A tyrosine on one of the target's helices lay at the centre of this site, with several nanobody side chains gathered around it. The target was a deazaflavin-dependent oxidoreductase of the nitroreductase family, from Actinomycetes. All structures and effects on binding described here were a computational model's estimates, and none was measured.

Target sequence: MNRVEHTGHMRNTQRPSPPTGVKRRLLRAPVTLYRWHLGGLLGHRFLLLEHVGRRSGKTRQVVLEVVDHDDASDSWVVAAGYGTASDWYRNLTAHPRARVQVGRRRSEVEADFLGTEEGGDLMAYYGSVHPRIGVRLCKSMGFDVDGTPEDFREAGRHIHFVRLRPVRA

Starting nanobody: QVQLQESGGGLVQAGGSLRLSCVASGRTDSINWMVWFRQAPGKERKFVAAINDGTTVYAESVKGRFTISRDNAKNTVHLQMNSLKPEDTAVYYCHSGRLFSRPSYWGKGTQVTVSS

Structure prediction before any mutation:
Amino acid sequence: MNRVEHTGHMRNTQRPSPPTGVKRRLLRAPVTLYRWHLGGLLGHRFLLLEHVGRRSGKTRQVVLEVVDHDDASDSWVVAAGYGTASDWYRNLTAHPRARVQVGRRRSEVEADFLGTEEGGDLMAYYGSVHPRIGVRLCKSMGFDVDGTPEDFREAGRHIHFVRLRPVRA
Amino acid sequence: QVQLQESGGGLVQAGGSLRLSCVASGRTDSINWMVWFRQAPGKERKFVAAINDGTTVYAESVKGRFTISRDNAKNTVHLQMNSLKPEDTAVYYCHSGRLFSRPSYWGKGTQVTVSS
């Protein structure tokens, strides 16, 4: 369990449970769009992750919000909304090779799990540049933030980010 | 349509200082955020500092040592780097644009090397 730390005005109200019922249906709707090769309609803000279920060995799919993209390395950063309780996060921990689709482009990737300080820096930057989206992202992960860089940083220190790096060989 | 050019890199001993500059030219009226990133050999580009009219943001590893500032009249952003450490060695890139929006503009980079 990640420790709650308070700096500035950030408050950790709760960590959301994995999606069930209604929330699970919302996550599935964007996956259906990607499966029909309509991923271009979502642009680069979301990606489809195809990964291996850690217990079943079967292919699983999830649509994740892209937090950062490095054009030079063509790598993507995504966030685990339910921390280590997220099925896709636990699956990648066990099998870090996966496939992503961003827009119409598909690639094989390997997962790299960001540390606490880098997560904090990333969120401070992301939330400052995109304050409405940043606040929404933090709230979806159980954090109320006041919109300051330091509050975004503290939330980001508790968010589990994963970098997805293309595998060329 | 925006061109970014970095300058001010070089070789410096640990504990020393450098001042980087990034000059924006072309259609600069839509530029809001100016950002510095850095890339060490074999590593991903990492955020260093960003500035907008009322806000500065720093990576934790440079906070208190680096200062970002902007001269809007000259479309120039500066990064004052004090108390430099060998781990600050990287190519420093100036960036302007919005995350996930096109167009996104990058400079060619300026090398900073900090010897022990």
């Amino acid at each position: 369990m990640n420790r709650v730390e308070h700096t500035g005005h950030m408050r950790n109200t709760q960590r959301p449970s994995p999606p069930t019922g209604v929330k699970r249906r919302l996550l599935r709707a964007p996956v259906t769009l990607y499966r029909w090769h309509l991923g271009g309609l979502l642009g680069h803000r979301f990606l489809l992750l195809e990964h291996v279920g850690r217990r079943s060995g079967k292919t699983r799919q999830v649509v994740l919000e892209v937090v950062d993209h490095d054009d030079a390395s063509d790598s993507w950063v995504v966030a685990a909304g339910y921390g280590t309780a997220s099925d896709w996060y636990r699956n990648l921990t066990a099998h870090p090779r996966a496939r992503v689709q961003v827009g119409r482009r598909r690639s094989e990737v390997e997962a790299d799990f960001l540390g606490t300080e880098e997560g904090g820096d990333l969120m401070a930057y992301y939330g400052s540049v995109h304050p409405r989206i940043g606040v929404r992202l933090c709230k979806s992960m159980g954090f109320d933030v006041d919109g300051t860089p330091e509050d975004f940083r503290e939330a980001g220190r508790h968010i589990h980010f994963v970098r997805l790096r293309p595998v060329r060989a | 349509q925006v061109q970014l050019q970095e300058s001010g890199g070089g070789l410096v001993q640990a504990g020393g200082s450098l001042r980087l500059s990034c000059v924006a030219s072309g259609r600069t009226d839509s530029i809001n955020w100016m950002v510095w990133f850095r890339q060490a050999p074999g590593k991903e580009r990492k955020f260093v500092a960003a500035i907008n009219d009322g806000t500065t943001v720093y990576a934790e590893s440079v906070k208190g040592r680096f200062t970002i500032s902007r001269d809007n009249a000259k479309n120039t952003v500066h990064l004052q780097m004090n108390s430099l450490k060998p781990e600050d060695t990287a190519v420093y890139y100036c960036h302007s644009g919005r995350l996930f929006s096109r167009p996104s503009y990058w400079g060619k980079g300026t090398q900073v090397t900090v010897s022990s």

Numbering ran sequentially along each chain, without an antibody scheme. In the starting design, which served as the first lead, binder Val35, Phe37, Phe47 and Ala50 surrounded that tyrosine, Tyr125. The binder's CDR2 region lay against target Ala124, Pro149 and Arg153, while CDR3 reached target His130, Val66 to Asp68, and Asp71.

## Design 1: positions 33, 55 and 57

The substitutions p.Trp33Val, p.Thr55Met and p.Val57Lys were predicted to destabilize the complex severely. Binder Trp33 had covered target Ser128 and Val129, and Val57 had rested on target Ala124 and Pro149, whereas Thr55 had no regular partner. No reliable pose emerged, perhaps because one nonpolar contact shrank while another acquired a charge.

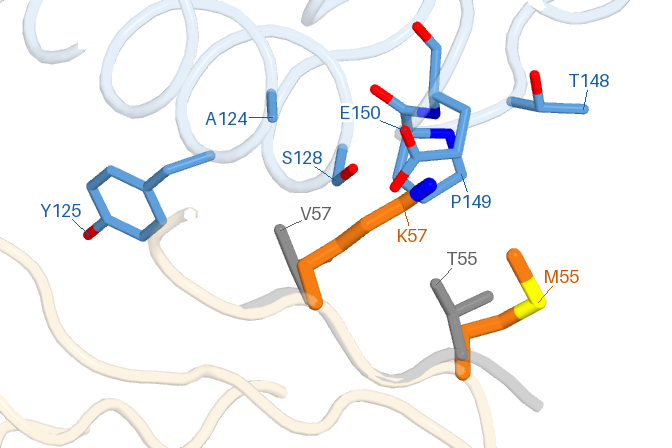
Substitutions p.Val57Lys and p.Thr55Met on the earlier pose near target Ala124 and Pro149, with old side chains gray, new ones orange and target residues blue. In every panel, a dashed line is a polar contact in that particular model; a bond that most other predictions lack is treated as absent in the text.

## Design 2: positions 55, 58 and 95

With p.Thr55Val, p.Tyr58Ser and p.His95Phe, predicted binding was reduced. Binder residue 58 kept its backbone hydrogen bond to target Arg153, residue 95 still grazed target Tyr125, and residue 55 remained unengaged. Binder Glu60 even gained packing against Arg153, so the contacts did not explain the decline.

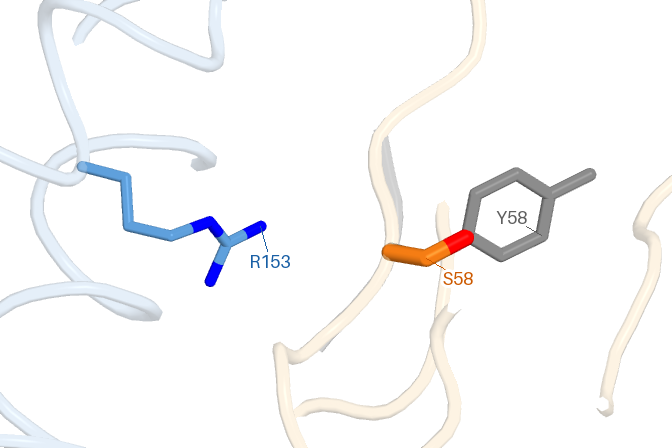
Substitution p.Tyr58Ser beside target Arg153.

## Design 3: positions 35 and 59

Combining p.Val35Trp with p.Ala59His gave a much poorer predicted binder, which could not be placed with confidence. Binder Val35 had sat against target Tyr125, and Ala59 against target Asp121. Both replacements were far bulkier, and either may have crowded the helix.

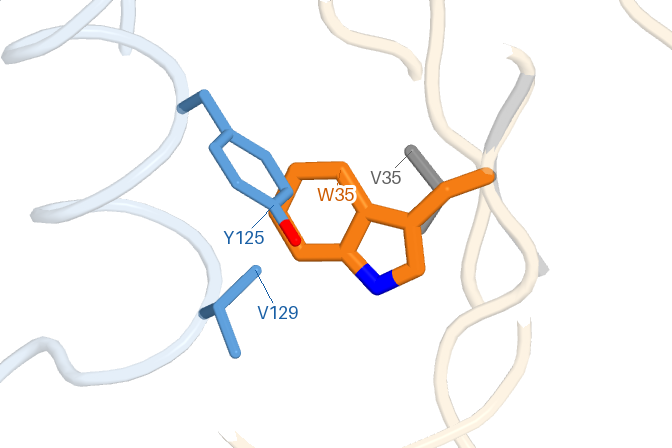
Substitution p.Val35Trp on the earlier pose, with target Tyr125 and Val129.

## Design 4: positions 55, 99 and 102

Together, p.Thr55Val, p.Leu99Tyr and p.Arg102Glu were predicted to impair binding greatly. Binder Leu99 had contacted target Tyr126 and His130, and Arg102 had formed a salt bridge with target Asp71. The new pose was uncertain, but repulsion between glutamate and that acidic stretch was a plausible contributor.

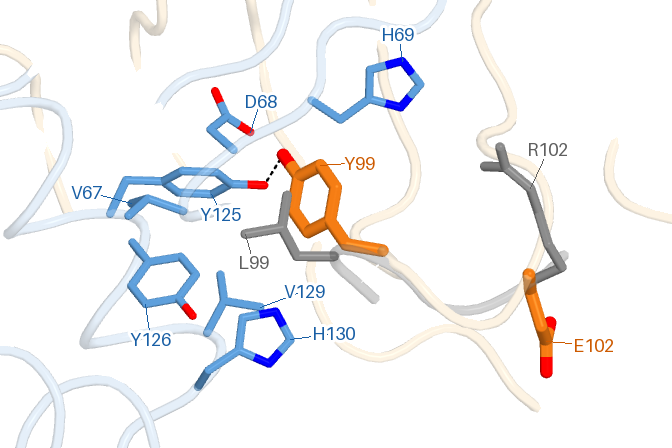
Substitutions p.Leu99Tyr and p.Arg102Glu near target Asp68, Tyr126 and His130.

## Design 5: positions 99 and 100

The pair p.Leu99Tyr and p.Phe100Met left predicted binding essentially unchanged. Tyr99 lay against target Asp68 and His130, giving up leucine's contact with Tyr126 and its backbone hydrogen bond to His130. Residue 100 moved from target Val66, Val67 and Asp68 to His44, Arg45 and Val66. Gains apparently offset losses, and the starting design remained the current lead.

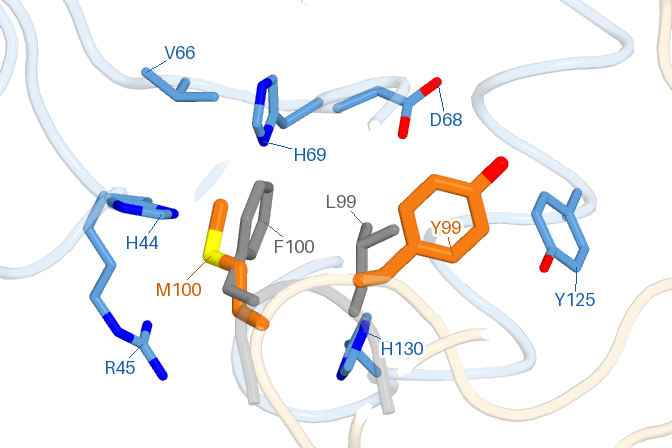
Substitutions p.Leu99Tyr and p.Phe100Met with target His44, Arg45, Val66, Asp68 and His130.

## Design 6: positions 59 and 102

Introducing p.Ala59Leu and p.Arg102Leu was predicted to diminish binding sharply, and no dependable pose remained. Leucine could not reproduce the salt bridge from binder Arg102 to target Asp71, and at position 59 it added nonpolar bulk beside target Asp121. Either could have been responsible.

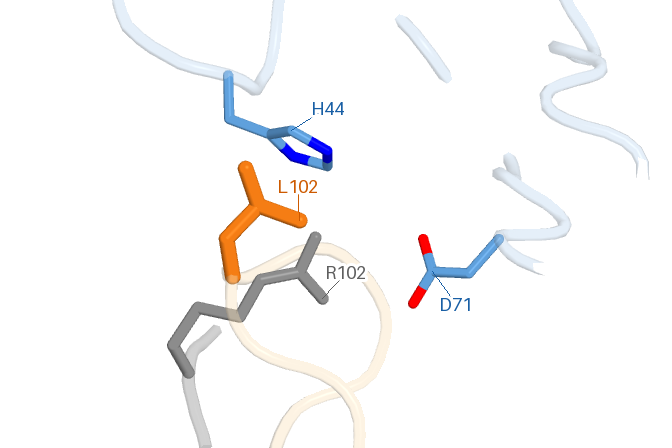
Substitution p.Arg102Leu near target His44 and Asp71.

## Design 7: positions 33 and 99

The design carrying p.Trp33Phe and p.Leu99Ile was a poorer predicted binder. Phe33 still reached target Val129 but no longer Ser128, and Ile99 kept leucine's packing without the backbone hydrogen bond to target His130. Binder Ser61 also lost its bond to target Glu117. New contacts from binder Asn52 and Val57 to Ser128 seemingly did not compensate.

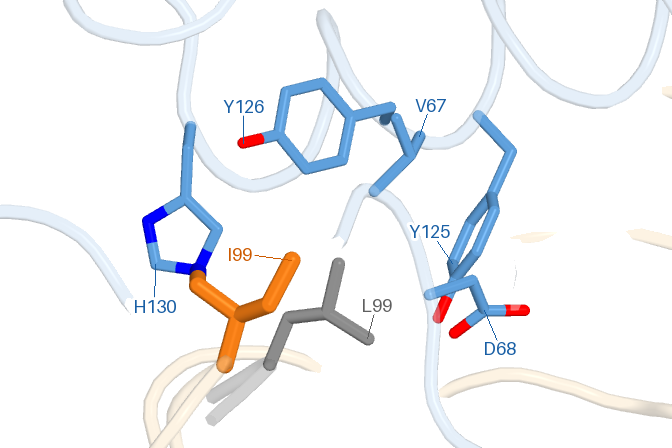
Substitution p.Leu99Ile beside target Tyr126 and His130.

## Design 8: positions 55, 95 and 99

After p.Thr55Tyr, p.His95Gln and p.Leu99Tyr, predicted binding was greatly reduced and the pose became unreliable. Tyr99 had been tolerated in design 5, which cast some suspicion on the other two substitutions. Yet binder Thr55 had made no lasting contact and His95 had only brushed target Tyr125, leaving the cause unclear.

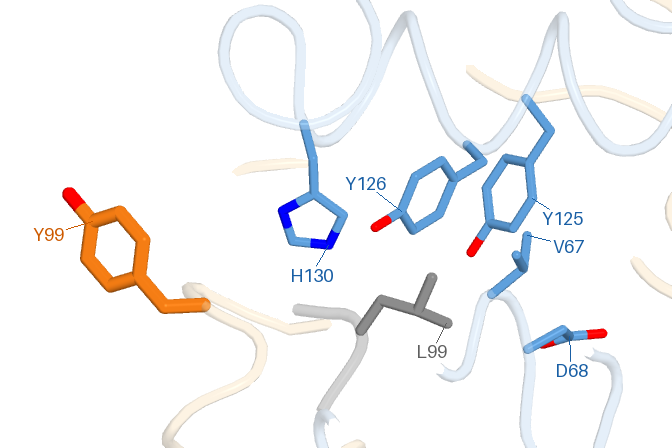
Substitution p.Leu99Tyr on the earlier pose, near target Asp68, Tyr126 and His130.

## Design 9: positions 95 and 100

The substitutions p.His95Phe and p.Phe100Asp were predicted to destabilize the complex strongly, leaving no trustworthy pose. Binder Phe100 had lain on target Val66, Val67 and Asp68, where a carboxylate would probably suit neither the valines nor the acid. Phe95, also present in the poorer design 2, may have contributed.

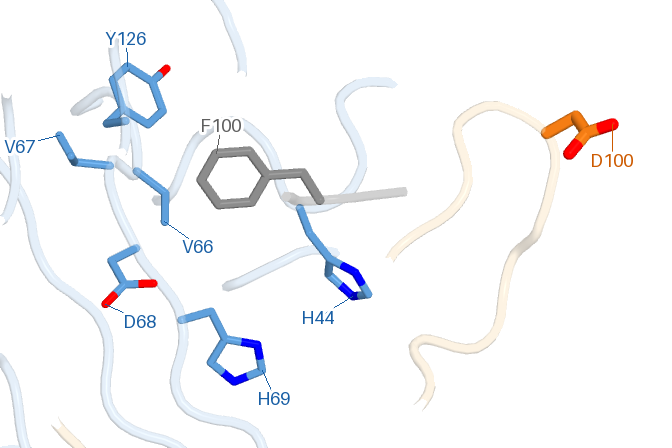
Substitution p.Phe100Asp on the earlier pose, with target Val66, Val67 and Asp68.

## Design 10: positions 34, 54 and 57

A design with p.Met34Pro, p.Gly54Glu and p.Val57Ile was a far poorer predicted binder, without a settled pose. Of the original residues, only Val57 had steadily touched the target, at Ala124 and Pro149. Adding a proline and removing a glycine both restrict the backbone, so the damage may have arisen within the nanobody itself.

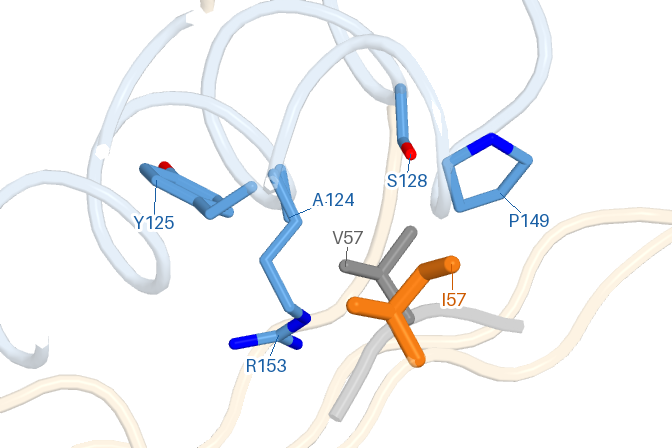
Substitution p.Val57Ile near target Ala124 and Pro149.

## Design 11: positions 50 and 100

Pairing p.Ala50Tyr with p.Phe100Lys was predicted to impair binding severely. No convincing pose was found. A large ring in place of binder Ala50 may have crowded target Tyr125, while lysine may have been a poor match for target Val66 and Val67.

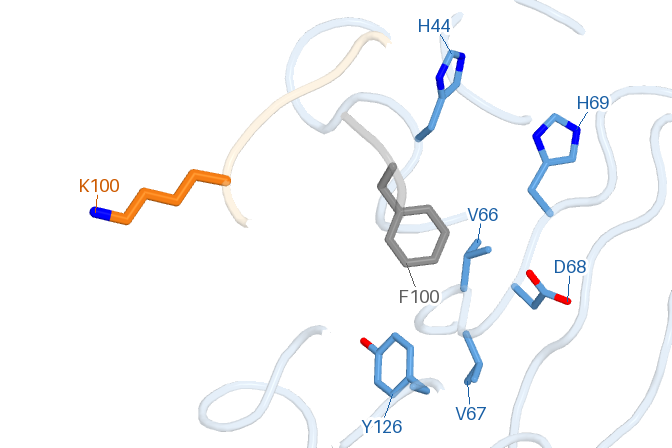
Substitution p.Phe100Lys on the earlier pose, beside target Val66, Val67 and Asp68.

## Design 12: positions 100 and 102

With p.Phe100Gln and p.Arg102Tyr, predicted binding was about the same, and the current lead stood. Gln100 only skimmed target Arg45 and Val66, and Tyr102 replaced the salt bridge to target Asp71 with a faint contact. Neither the phenyl ring nor the salt bridge therefore appeared indispensable.

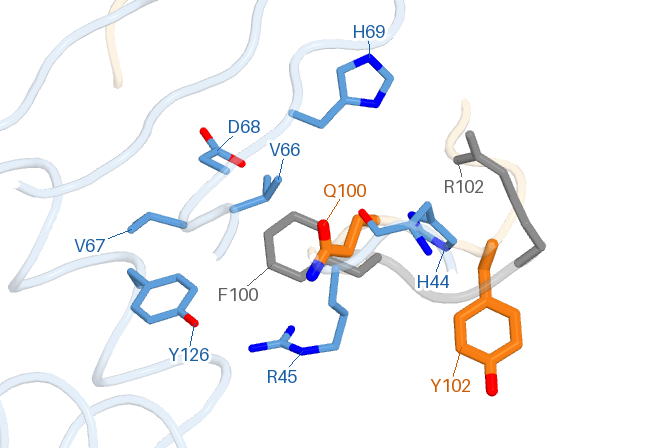
Substitutions p.Phe100Gln and p.Arg102Tyr near target His44, Arg45 and Val66.

## Design 13: positions 50 and 100

Pairing p.Ala50Ile with p.Phe100Gly was predicted to improve binding, and this design became the current lead. Ile50 kept target Tyr125 and added Ser128, while Gly100 left the target's Val66 patch to lie lightly by Val129 and His130. Binder Leu99 shifted from target Tyr126 to Val129, Asn52 bonded to the backbone of target Ser128, and Glu60 leaned on target Arg153. Binder Trp33 lost target Ser128, and Ser61 its bond to target Glu117. Glycine may have let CDR3 resettle, although its effect was not isolated.

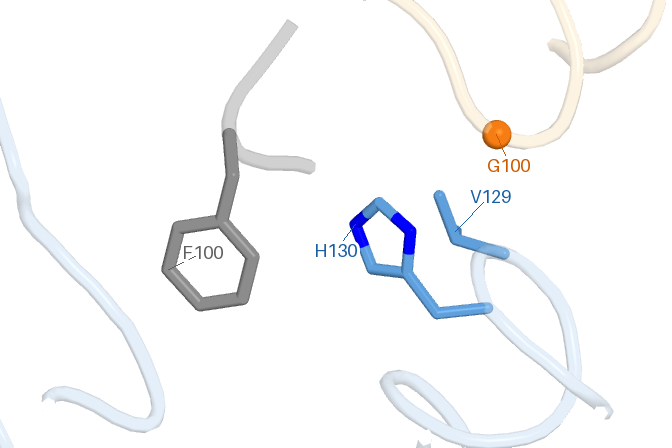
Substitution p.Phe100Gly by target Val129 and His130, with the old binder laid onto the new pose.

## Design 14: positions 52 and 58

Adding p.Asn52Leu and p.Tyr58Asp to the current lead was predicted to diminish binding greatly, and the pose was no longer secure. Leucine could not supply the side-chain hydrogen bond to the backbone of target Ser128, a likely cost. Whether residue 58 kept its backbone bond to target Arg153 could not be judged.

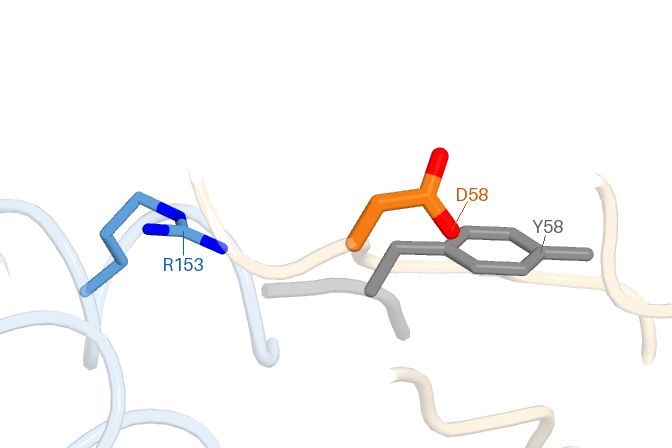
Substitution p.Tyr58Asp beside target Arg153.

## Design 15: positions 99 and 104

The substitutions p.Leu99Ser and p.Ser104His were predicted to stabilize the complex, and both were carried forward. Ser99 merely grazed target Val129, against which leucine had packed, and binder residue 104 had no consistent partner before or after. The contacts did not account for the gain.

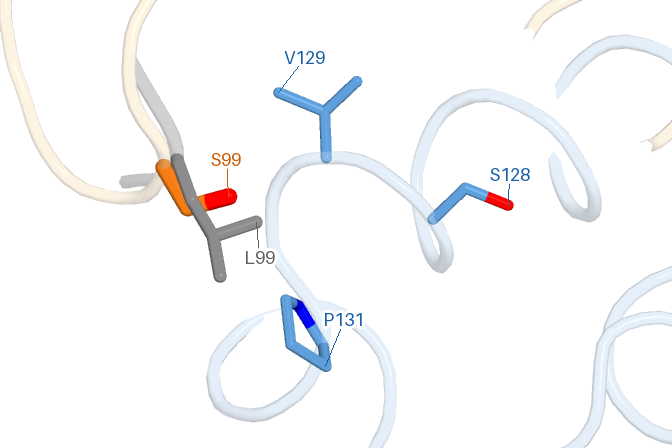
Substitution p.Leu99Ser with target Ser128, Val129 and Pro131.

## Design 16: positions 33 and 53

After p.Trp33Tyr and p.Asp53Gly, predicted binding was effectively unchanged, and neither was retained. Tyrosine took over tryptophan's contact with target Val129, and binder residue 53 stayed unengaged. Binder Glu44 lost a hydrogen bond to target Ser73, and Ile50 its contact with target Ser128, at no evident net cost.

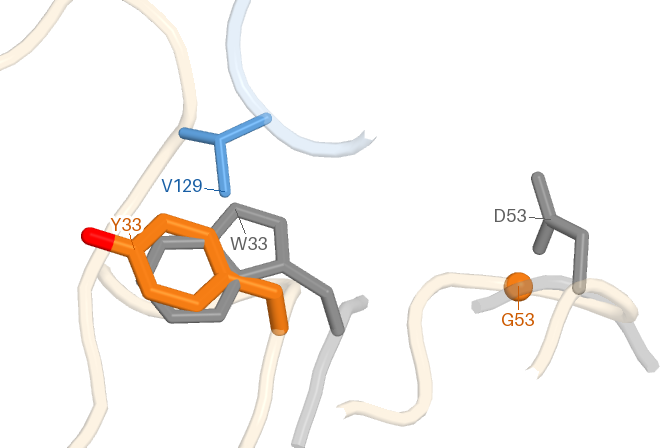
Substitutions p.Trp33Tyr and p.Asp53Gly with target Val129.

## Design 17: positions 33, 50 and 103

Combining p.Trp33Tyr, p.Ile50Ala and p.Pro103Leu gave a better predicted binder, which became the current lead. Tyr33 covered target His130 as well as Val129. The restored Ala50 gave up target Tyr125 and Ser128 and only brushed Val129, while Leu103, like the proline, had no steady partner. Binder Thr55 reached target Pro149 and the Gly100 backbone bonded to target His130, although Arg102 approached the like charge of target Arg45. Since Tyr33 had brought no gain in design 16, the other substitutions or the combination probably mattered.

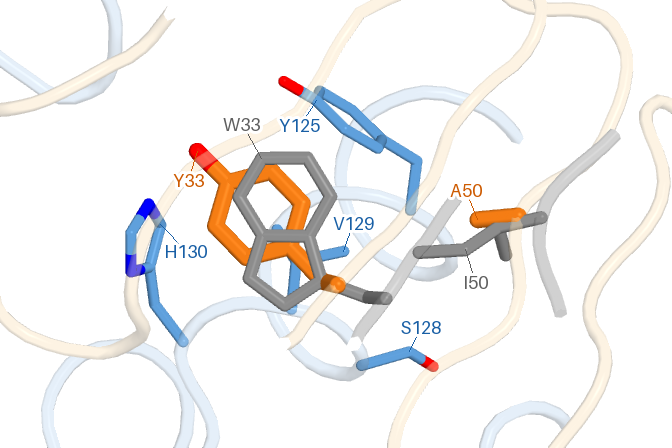
Substitutions p.Trp33Tyr and p.Ile50Ala near target Tyr125, Ser128, Val129 and His130.

## Design 18: positions 58 and 99

With p.Tyr58Arg and p.Ser99Tyr, predicted binding was greatly reduced. In the current lead, Ser99 had hydrogen-bonded to the backbone of target Val129. Tyr99 instead spread across target His130, Pro131, Arg132 and Ile133, and binder Gly100 lost its bond to His130. Arg58 kept the backbone bond to target Arg153 but brought a like charge. Broader packing apparently could not make up for these changes.

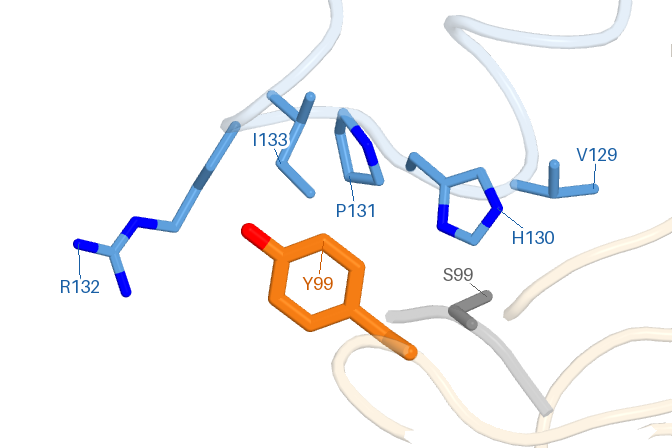
Substitution p.Ser99Tyr beside target Val129 to Ile133.

## The resulting interface

Design 17 was the best overall and a far better predicted binder than the start. It carried p.Trp33Tyr, p.Leu99Ser, p.Phe100Gly, p.Pro103Leu and p.Ser104His, and its interface was modelled with confidence.

Final nanobody: QVQLQESGGGLVQAGGSLRLSCVASGRTDSINYMVWFRQAPGKERKFVAAINDGTTVYAESVKGRFTISRDNAKNTVHLQMNSLKPEDTAVYYCHSGRSGSRLHYWGKGTQVTVSS

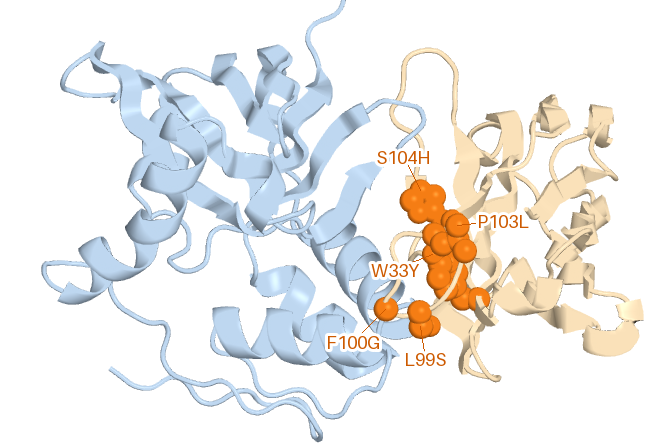
The whole final complex, with the target pale blue, the binder pale orange and side chains that differ from the start as orange spheres.

The predictions favored a nonpolar cradle of binder Val35, Phe37 and Phe47 around target Tyr125, an aromatic Tyr33 over target Val129 and His130, and compact Thr55 and Val57 against target Pro149. Hydrogen bonds ran from binder Asn52 and Ser99 to the backbone of target Ser128 and Val129, and from the Gly100 backbone to target His130, suggesting that small polar residues and glycine suited this edge. Around them, binder Glu44 and Glu60 formed salt bridges with target Arg165 and Arg153, the Tyr58 backbone also held Arg153, and binder Arg102 and His104 bonded to target His44 and Asp71.

The predictions disfavored designs with added bulk at binder positions 35 or 59, tyrosine at 50, a charge at 100, glutamate or leucine at 102, or replacements of Asn52, Thr55, Val57, Tyr58 or His95. Because every substitution was tested alongside others, these cautions applied most firmly to the combinations tried.